How does a binder cover a surface where greasy side chains lie among charged ones? The site considered here, on a SnoaL-like domain-containing protein from Sphingomonadales, combines a helix rich in alanine and glycine with strands bearing hydrophobic, acidic and basic groups. Burying nonpolar surface is generally favorable, but a polar group stripped of its water needs a new partner.

Target sequence: MFTGPLEDRLAIHELNGTYADGVVRADAETWASVWAEDADWDLMGHQTHGRDAIVAFWKGAMGGLQAVSFHCVPCMIEVTGNTAKSRVQTQEILKPRDGKARHVGGLYEDELRKVDGRWLFTSRTFKIIAEFGVEG

The binder is a nanobody of 116 residues, with three variable loops (CDR1 to CDR3) on a supporting framework.

Starting sequence: EVQLVESGGGLVQPGRSLTLSCAASGFTISKYVMGWYRQAPGKQRELVAAIYDDGTSYADSVKGRFTISRDNAKNSIYLQMNSLRPEDTALYYCAAFDAATYTIYWGQGTQVTVSS

Computed backbone of the complex, before any changes:
């Protein structure tokens, strides 16, 4: 279900696009731009607090990968004033530098805040829904 | 099997130094993001330092005092902790993150207690 003003919902859709663009291009500046300064990132139970720490960890993680294909689709967005919640399905192909490619289907559960006219993730919690190894 | 074994924790006075070590087995640490995390009583586990092929990163609270390093030949990482403060008191964990599988491996932790 998608509720709240159209402009806010569109901006949140585009924020998810910016996230995916940062991942696929391995562009730390683009990827960092989606996070609130005080954000929390929960990656399969591993929690990182603060944008700087989140970006540092992500840069390290991306260093282990040769390539990433990342798609995401928001499946729910609920805007309440300057806060929002969303649920986002992901599909990823992850090629490590020295291993077999993997196909990972996941789900993000998100909290967002509008700050100075821009929507930012304040919390993203990622869980794997299904995965498949690919001989590469 | 993947194992991480931390050592080097202990009781120290404020202003002193400690070196933590983490020996890895069952995998090659150069293929992973290696890091040190800590958990103080009543708090969530937090990243202290991470090391990867092209650099390192540090929590703001430890910058300039702590240094992470890696020895690929010994399959180990280290945390040099200088100018220790009581607020550094925590259980310190070594961790390895595999970005291709979204898997994180944790050690059992080593206690660091900073008090007079």
């Amino acid at each position: 279900m998608f509720t709240g003003p159209l402009e806010d919902r569109l901006a949140i859709h585009e924020l998810n696009g910016t996230y995916a663009d940062g991942v696929v291009r391995a562009d730390a500046e683009t990827w960092a731009s989606v996070w609130a300064e005080d954000a929390d990132w929960d990656l399969m139970g591993h929690q990182t607090h603060g944008r700087d720490a989140i970006v540092a960890f992500w840069k390290g993680a991306m260093g282990g990968l040769q390539a990433v294909s990342f798609h995401c689709v928001p499946c729910m967005i609920e805007v309440t004033g300057n806060t929002a919640k969303s649920r986002v399905q992901t599909q990823e192909i992850l090629k490590p530098r020295d291993g077999k490619a993997r196909h990972v289907g996941g789900l993000y559960e998100d909290e967002l805040r509008k700050v100075d006219g821009r929507w930012l993730f304040t919390s993203r919690t990622f869980k794997i829904i299904a995965e498949f190894g690919v001989e590469g | 099997e993947v194992q991480l074994v931390e050592s080097g924790g202990g009781l120290v006075q404020p202003g002193r130094s400690l070196t933590l070590s983490c020996a890895a087995s069952g995998f090659t640490i150069s293929k992973y993001v290696m890091g040190w995390y800590r958990q103080a009583p009543g708090k969530q586990r937090e990243l202290v330092a991470a090391i990867y092929d092209d650099g390192t990163s540090y929590a703001d609270s430890v910058k300039g005092r702590f240094t992470i390093s890696r020895d690929n030949a010994k399959n180990s990482i280290y945390l040099q902790m200088n100018s220790l403060r009581p607020e550094d008191t925590a259980l310190y964990y070594c961790a390895a993150f595999d970005a291709a599988t979204y898997t994180i491996y944790w050690g059992q932790g080593t206690q660091v207690t900073v008090s007079s």

Numbering runs sequentially along each chain and follows no antibody scheme. Every verdict on binding, like every structure described, comes from computation rather than measurement. Each round alters the best design so far, and its changes are carried forward only if they improve on it.

## Round 1: V33K, Y52N, S57L

All three positions face the target's helix, where binder Val33 rests on Gly60 and Ala61, Tyr52 on Gly60, and Ser57 on Ala56. The predicted effect is strongly negative, and no reliable binding geometry emerges. Placing a charged lysine against such nonpolar surface may be costly, though any of the changes could be responsible.

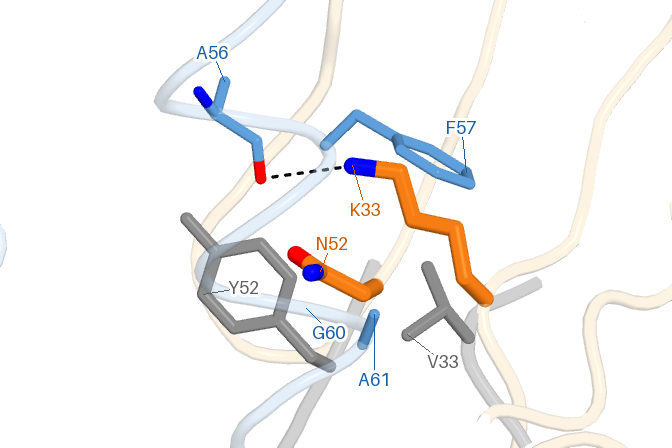
V33K and Y52N near target Ala56, Phe57, Gly60 and Ala61, with old side chains gray, new ones orange and target residues blue. Throughout, dashed lines are the polar contacts of just the one model drawn; the description keeps to bonds found in a majority of the models.

## Round 2: Y52T, T101A, Y102L

Binder Tyr52 touches target Gly60, and Thr101 touches target Arg102. Binder Tyr102 lies among the target's Leu43, Leu94, Val104, Phe126 and Ile128 and hydrogen-bonds to its Glu92. The variant underperforms in silico and cannot be placed with confidence. Y102L is a plausible cause, since leucine offers neither the ring nor the hydroxyl.

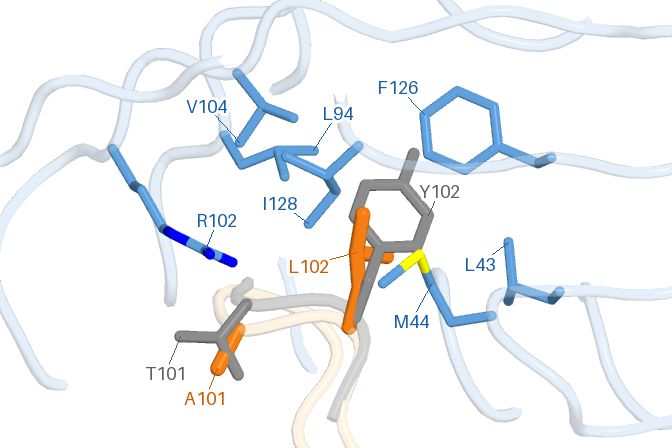
Y102L and T101A with target Leu43, Leu94, Arg102, Val104 and Phe126.

## Round 3: F97Y

Phe97, in CDR3, contacts target Leu43, Phe57 and Ala61. Adding a hydroxyl leaves the prediction about the same. Tyrosine retains only the contact with Phe57, which suggests that this aromatic pairing is the useful part.

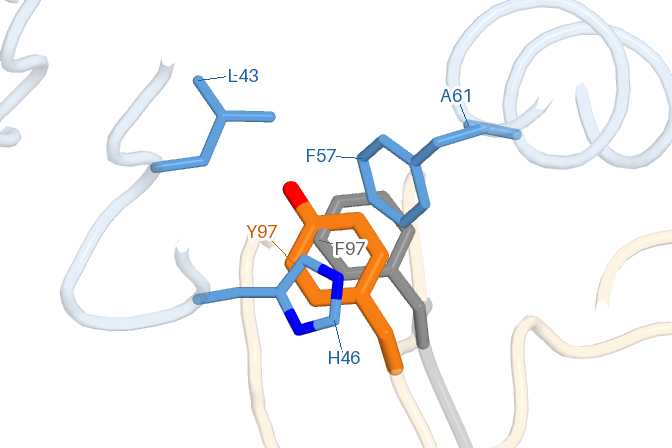
F97Y beside target Leu43, His46, Phe57 and Ala61.

## Round 4: V33W, Y52T, A99R

Binder Val33 covers target Gly60 and Ala61, Tyr52 shares Gly60, and Ala99 meets target Ala61 and Leu65. The predicted effect is neutral. Trp33 lies on target Phe57 and Gly60, Thr52 stays on Gly60, and Arg99 adds a salt bridge to target Glu92, while binder Tyr102 loses target Leu94. Gains and losses may cancel.

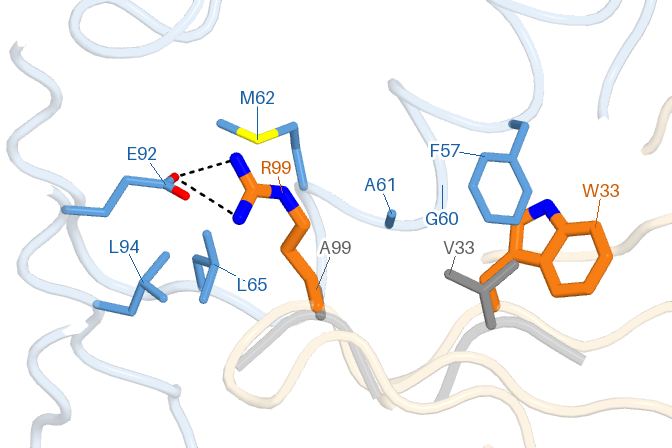
A99R and V33W with target Phe57, Gly60, Ala61, Leu65 and Glu92.

## Round 5: D54E

Asp54, in CDR2, has no consistent partner on the target. Lengthening it makes no appreciable difference in silico. Glutamate finds no partner either, and presumably presents the same charge to water.

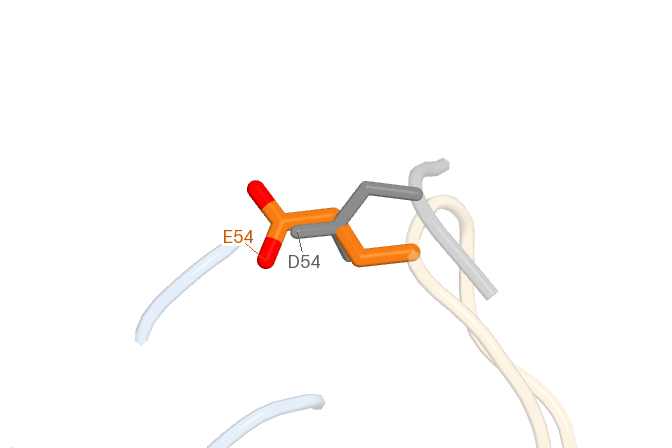
D54E, with no target residue near enough to draw.

## Round 6: A100L, T103R, I104L

In CDR3, Ala100 touches target Pro96 and makes a backbone hydrogen bond to target Arg102. Thr103 has no steady contact, and Ile104 leans on target His46. The modelled interface is about as good as before. Leu100 adds packing against target Leu94 and Arg102, Arg103 remains unpaired, and Leu104 keeps His46. More contact does not automatically mean a better design.

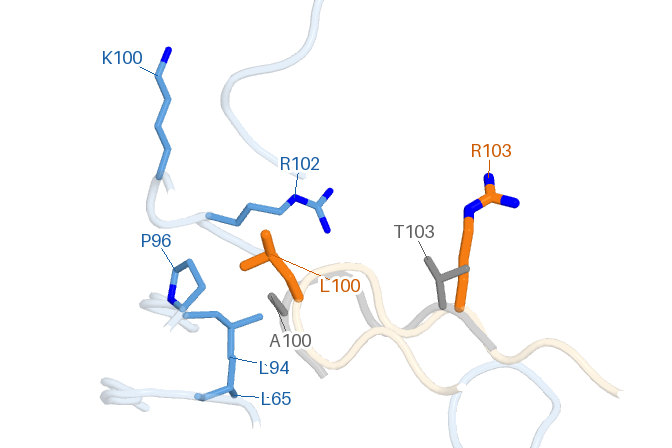
A100L and T103R near target Leu94, Pro96 and Arg102.

## Round 7: K31D, S57I, I104L

Binder Lys31, Ser57 and Ile104 touch target Asp98, Ala56 and His46, respectively. This variant comes out level with the best design so far in silico. Ile57 spreads over target Ala53, Ala56 and Phe57, Leu104 stays on His46, and Asp31 puts a negative charge near Asp98. Repulsion could offset the added packing, or both could matter little.

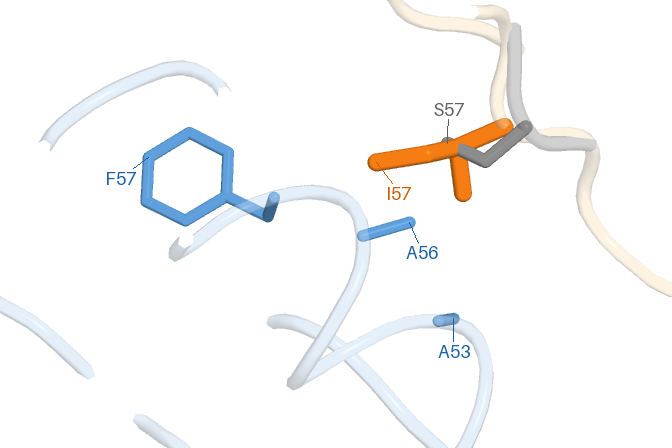
S57I against target Ala53, Ala56 and Phe57, with the old binder overlaid on the new pose.

## Round 8: Y52N, F97L, Y102Q

Three binder aromatics are replaced: Tyr52 on target Gly60, Phe97 on the patch around target Phe57, and Tyr102 against the strands. A much weaker binder is expected, and its placement is uncertain. Losing both CDR3 rings probably removes important hydrophobic packing, although Y52N may contribute.

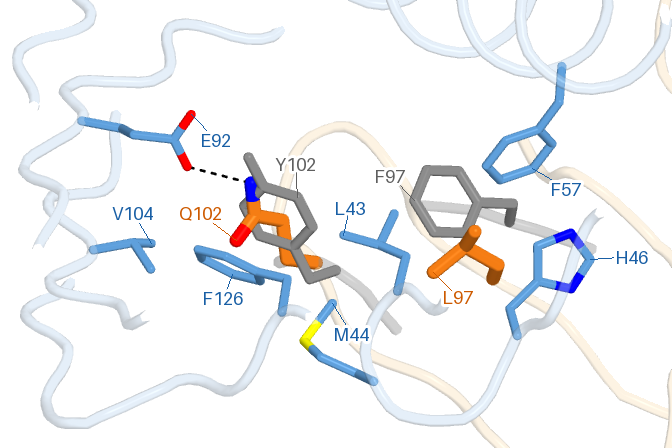
Y102Q and F97L among target Leu43, Phe57, Glu92, Val104 and Phe126.

## Round 9: Y52L, A99V, A100S

Binder Tyr52 meets target Gly60, Ala99 sits against target Ala61 and Leu65, and Ala100 adjoins target Pro96 and Arg102. The modelled interface deteriorates, leaving no trustworthy structure to inspect. A branched valine might fit poorly against the helix, but its effect is not isolated.

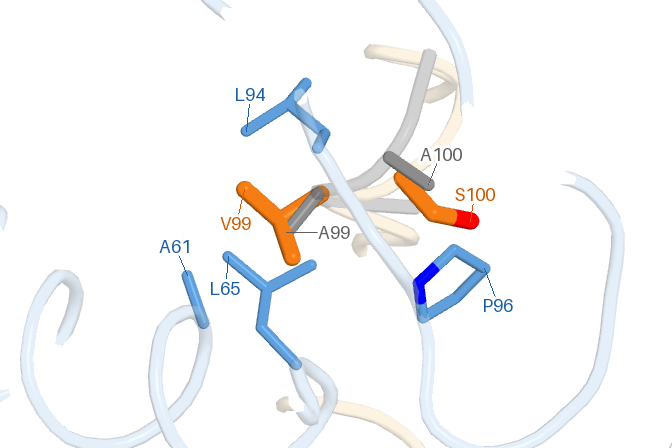
A100S and A99V beside target Ala61, Leu65, Leu94 and Pro96.

## Round 10: A100S, T103R, I104R

Binder Ala100 again starts beside target Pro96 and Arg102, Thr103 is unpartnered, and Ile104 rests on target His46. The variant outperforms the starting design in silico, and all three changes are kept.

Arg104 packs against target Gly45 and His46 and hydrogen-bonds to the backbone of Met44 and Gly45. Ser100 keeps Pro96 but loses the backbone bond, and Arg103 has no steady contact. I104R is the likeliest contributor, because arginine suits exposed carbonyl oxygens and the other two changes have appeared in rounds without a gain.

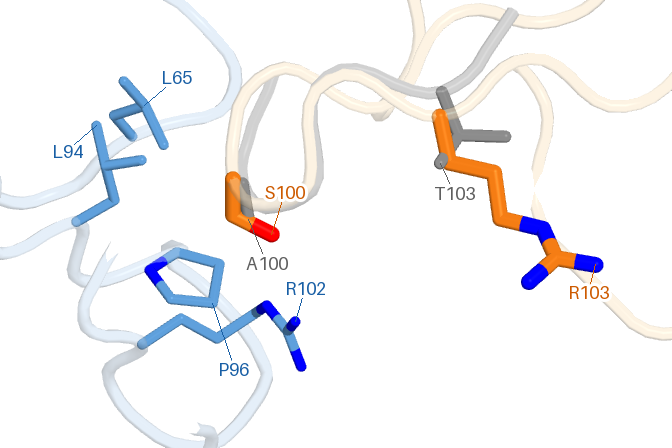
A100S and T103R with target Leu65, Leu94, Pro96 and Arg102.

## Round 11: D54S, A99L, T101V

In the best design so far, Asp54 now forms a salt bridge with target Lys59. Ala99 touches target Ala61 and Leu65, and Thr101 touches target Arg102. Predicted binding falls sharply, with no dependable model of the complex. Loss of the charge pair and crowding by a branched side chain at 99 are both possible causes.

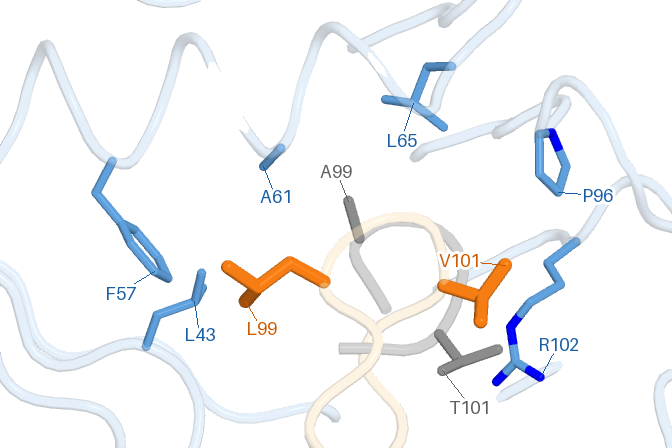
A99L and T101V near target Ala61, Leu65, Pro96 and Arg102.

## Round 12: K31H, S57I, S100L

Binder Lys31 forms a salt bridge with target Asp98, Ser57 grazes target Ala53, and Ser100 contacts target Pro96. Together the changes have a negative predicted effect. His31 hardly reaches Asp98, Ile57 settles on target Ala56, and Leu100 adds packing on target Leu94 and Arg102 and restores the backbone bond. The lost salt bridge or the bulk at 57 may outweigh those gains.

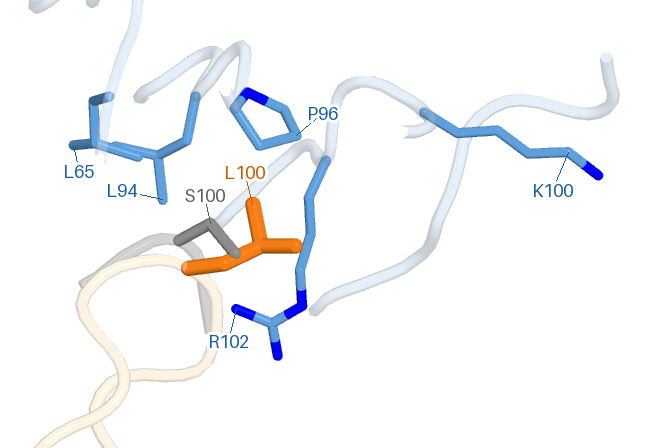
S100L beside target Leu94, Pro96 and Arg102.

## Round 13: K31D, Y52G, F97Y

Binder Lys31 pairs with target Asp98, and Phe97 touches target Leu43 and Phe57. Tyr52 now covers target Ala56, Phe57 and Gly60 and hydrogen-bonds to the Phe57 backbone. The variant is expected to be a much stronger binder and becomes the best design so far.

The contacts do not explain this. Asp31 faces a like charge, Gly52 only brushes Gly60, and Tyr97 lies on target Phe57 and Ala61. Target His46 gains binder Trp106 but loses its hydrogen bond to binder Tyr37, and binder Tyr102 leaves target Leu94. Since K31D and F97Y both featured in neutral rounds, one hypothesis is that glycine lets CDR2 settle better against the helix.

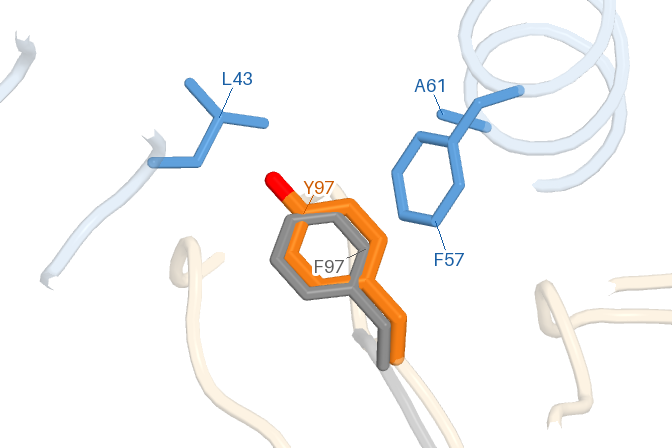
F97Y with target Leu43, Phe57 and Ala61.

## Round 14: D31N, S100W, Y102K

Binder Asp31 lies near target Asp98, Ser100 touches target Pro96, and Tyr102 bonds to target Glu92 amid hydrophobic side chains. The design underperforms badly in silico, and its position on the target is unresolved. Lysine is probably a poor substitute for the ring, and tryptophan may also crowd the loop.

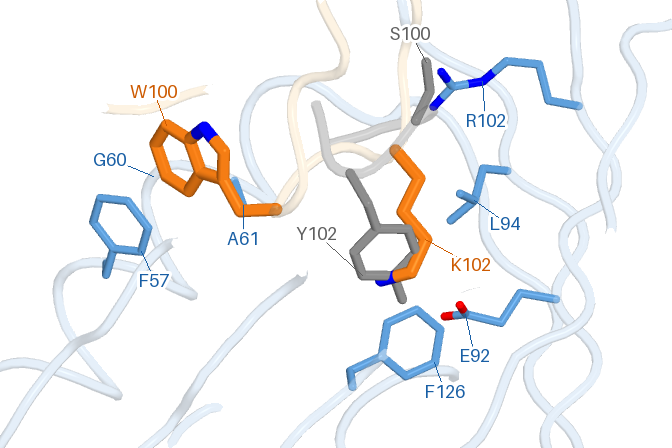
Y102K and S100W with target Glu92, Leu94, Arg102 and Phe126.

## Round 15: S57A

Ser57, in CDR2, rests on target Ala53. With its hydroxyl removed, the modelled interface improves greatly, and the change is carried forward. Ala57 keeps the same partner, while framework Leu47 gains contact with target Thr48. A methyl group is probably cheaper to bury against alanine than a hydroxyl is, and small enough to let the framework approach. The bulkier leucine and isoleucine brought no gain in their combinations.

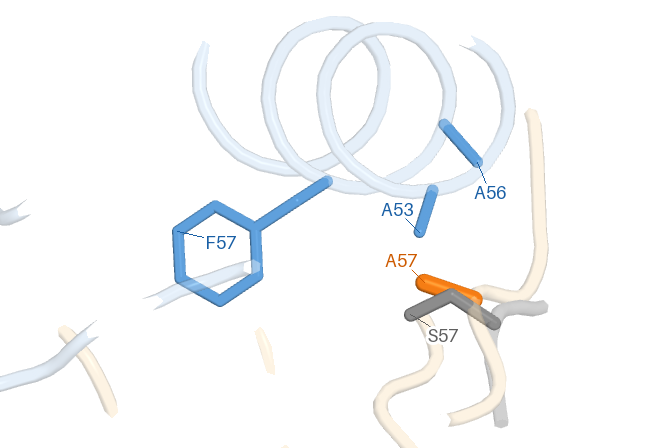
S57A against target Ala53, Ala56 and Phe57.

## Round 16: V33A, D53S, R103N

Binder Val33 covers target Phe57, Gly60 and Ala61, Asp53 has no steady partner, and Arg103 now forms a salt bridge with target Glu131. The predicted effect is large and negative.

Ala33 keeps its neighbors and Ser53 skims the helix, but Asn103 loses the bridge. Binder Leu47, Ala50 and Tyr102 part from target Thr48, Phe57 and Leu43, respectively. New polar links to target Lys59 and Gly64 apparently cannot make up for these losses.

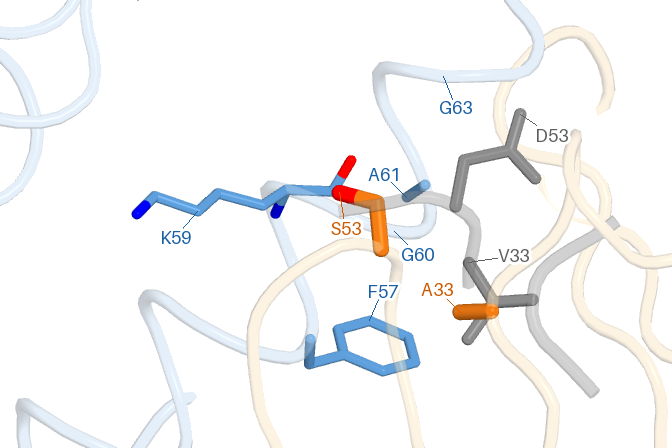
V33A and D53S near target Phe57, Lys59, Gly60 and Ala61.

## Round 17: Y97S

Binder Tyr97 lies against target Phe57 and Ala61. With serine there, the design is expected to bind far more weakly. Ser97 scarcely reaches Phe57, and binder Tyr102 trades target Leu43 for Leu94. Although other contacts appear, this single change suggests that a large ring is needed to fill the space beside Phe57.

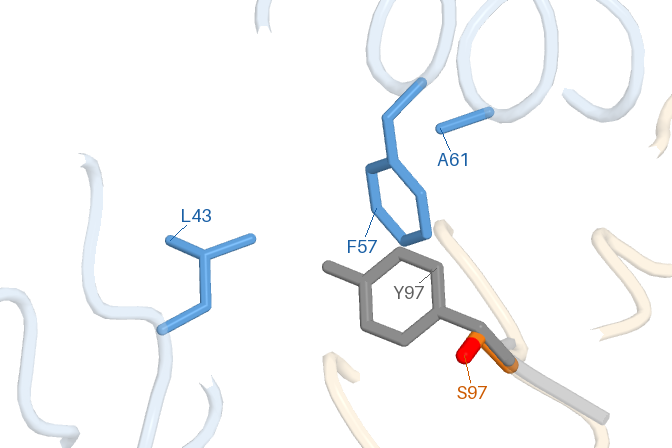
Y97S beside target Leu43, Phe57 and Ala61.

## Round 18: V33I, G52N, Y102K

Binder Val33 sits on the helix, Gly52 just reaches target Gly60, and Tyr102 occupies the hydrophobic patch around target Glu92. The modelled interface deteriorates severely.

Ile33 keeps valine's contacts, and Asn52 hydrogen-bonds to the Gly60 backbone. Lys102 forms a salt bridge with Glu92 but gives up target Leu43 and Ile128, while binder Leu47 and Ala57 lose their partners. The charge pair seemingly cannot replace aromatic packing, though a side chain at 52 may also displace the binder.

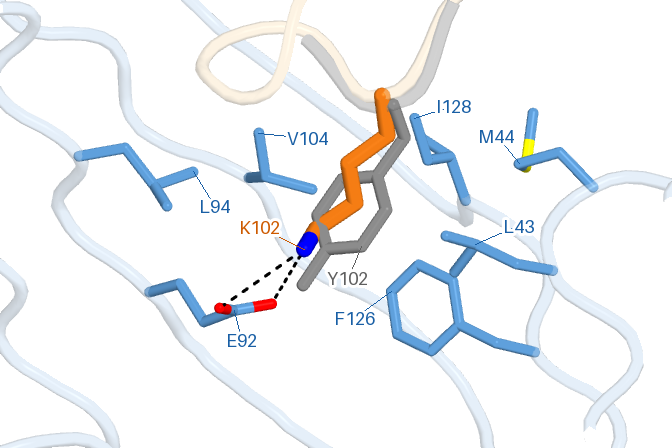
Y102K among target Leu43, Glu92, Val104, Phe126 and Ile128.

## What the target wants

The best design overall comes from round 15. It carries K31D, Y52G, S57A, F97Y, A100S, T103R and I104R, has a confidently modelled interface, and far outperforms the start in silico.

Final sequence: EVQLVESGGGLVQPGRSLTLSCAASGFTISDYVMGWYRQAPGKQRELVAAIGDDGTAYADSVKGRFTISRDNAKNSIYLQMNSLRPEDTALYYCAAYDASTYRRYWGQGTQVTVSS

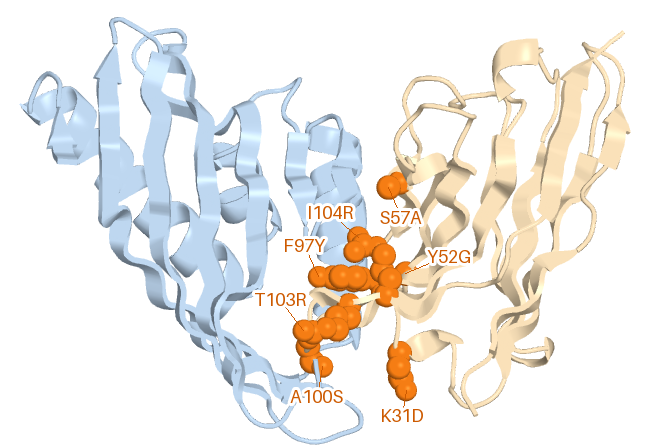
The whole final complex, with the target pale blue, the binder pale orange and side chains that differ from the start as orange spheres.

The predictions favor two aromatic anchors in CDR3. Position 97 wants a ring against target Phe57, with phenylalanine and tyrosine comparable and serine far poorer. At 102, tyrosine matches both the hydrophobic strands and target Glu92. Every variant replacing it fares worse, though each carries other changes too.

Along the helix, the predictions favor small CDR2 residues: alanine at 57, on direct evidence, and probably glycine at 52. Binder Val33 and Ala99 supply nonpolar packing nearby. Tryptophan at 33 and arginine at 99 are tolerated together, whereas lysine at 33 and valine or leucine at 99 appear only in poorer combinations.

Arginine is favored at binder positions 103, opposite target Glu131, and 104, beside target His46, although neither is tested alone. Binder Asp31 remains near a like charge, so its presence is no proof of benefit. Above all, the predictions argue against giving up either aromatic anchor, even in exchange for a salt bridge.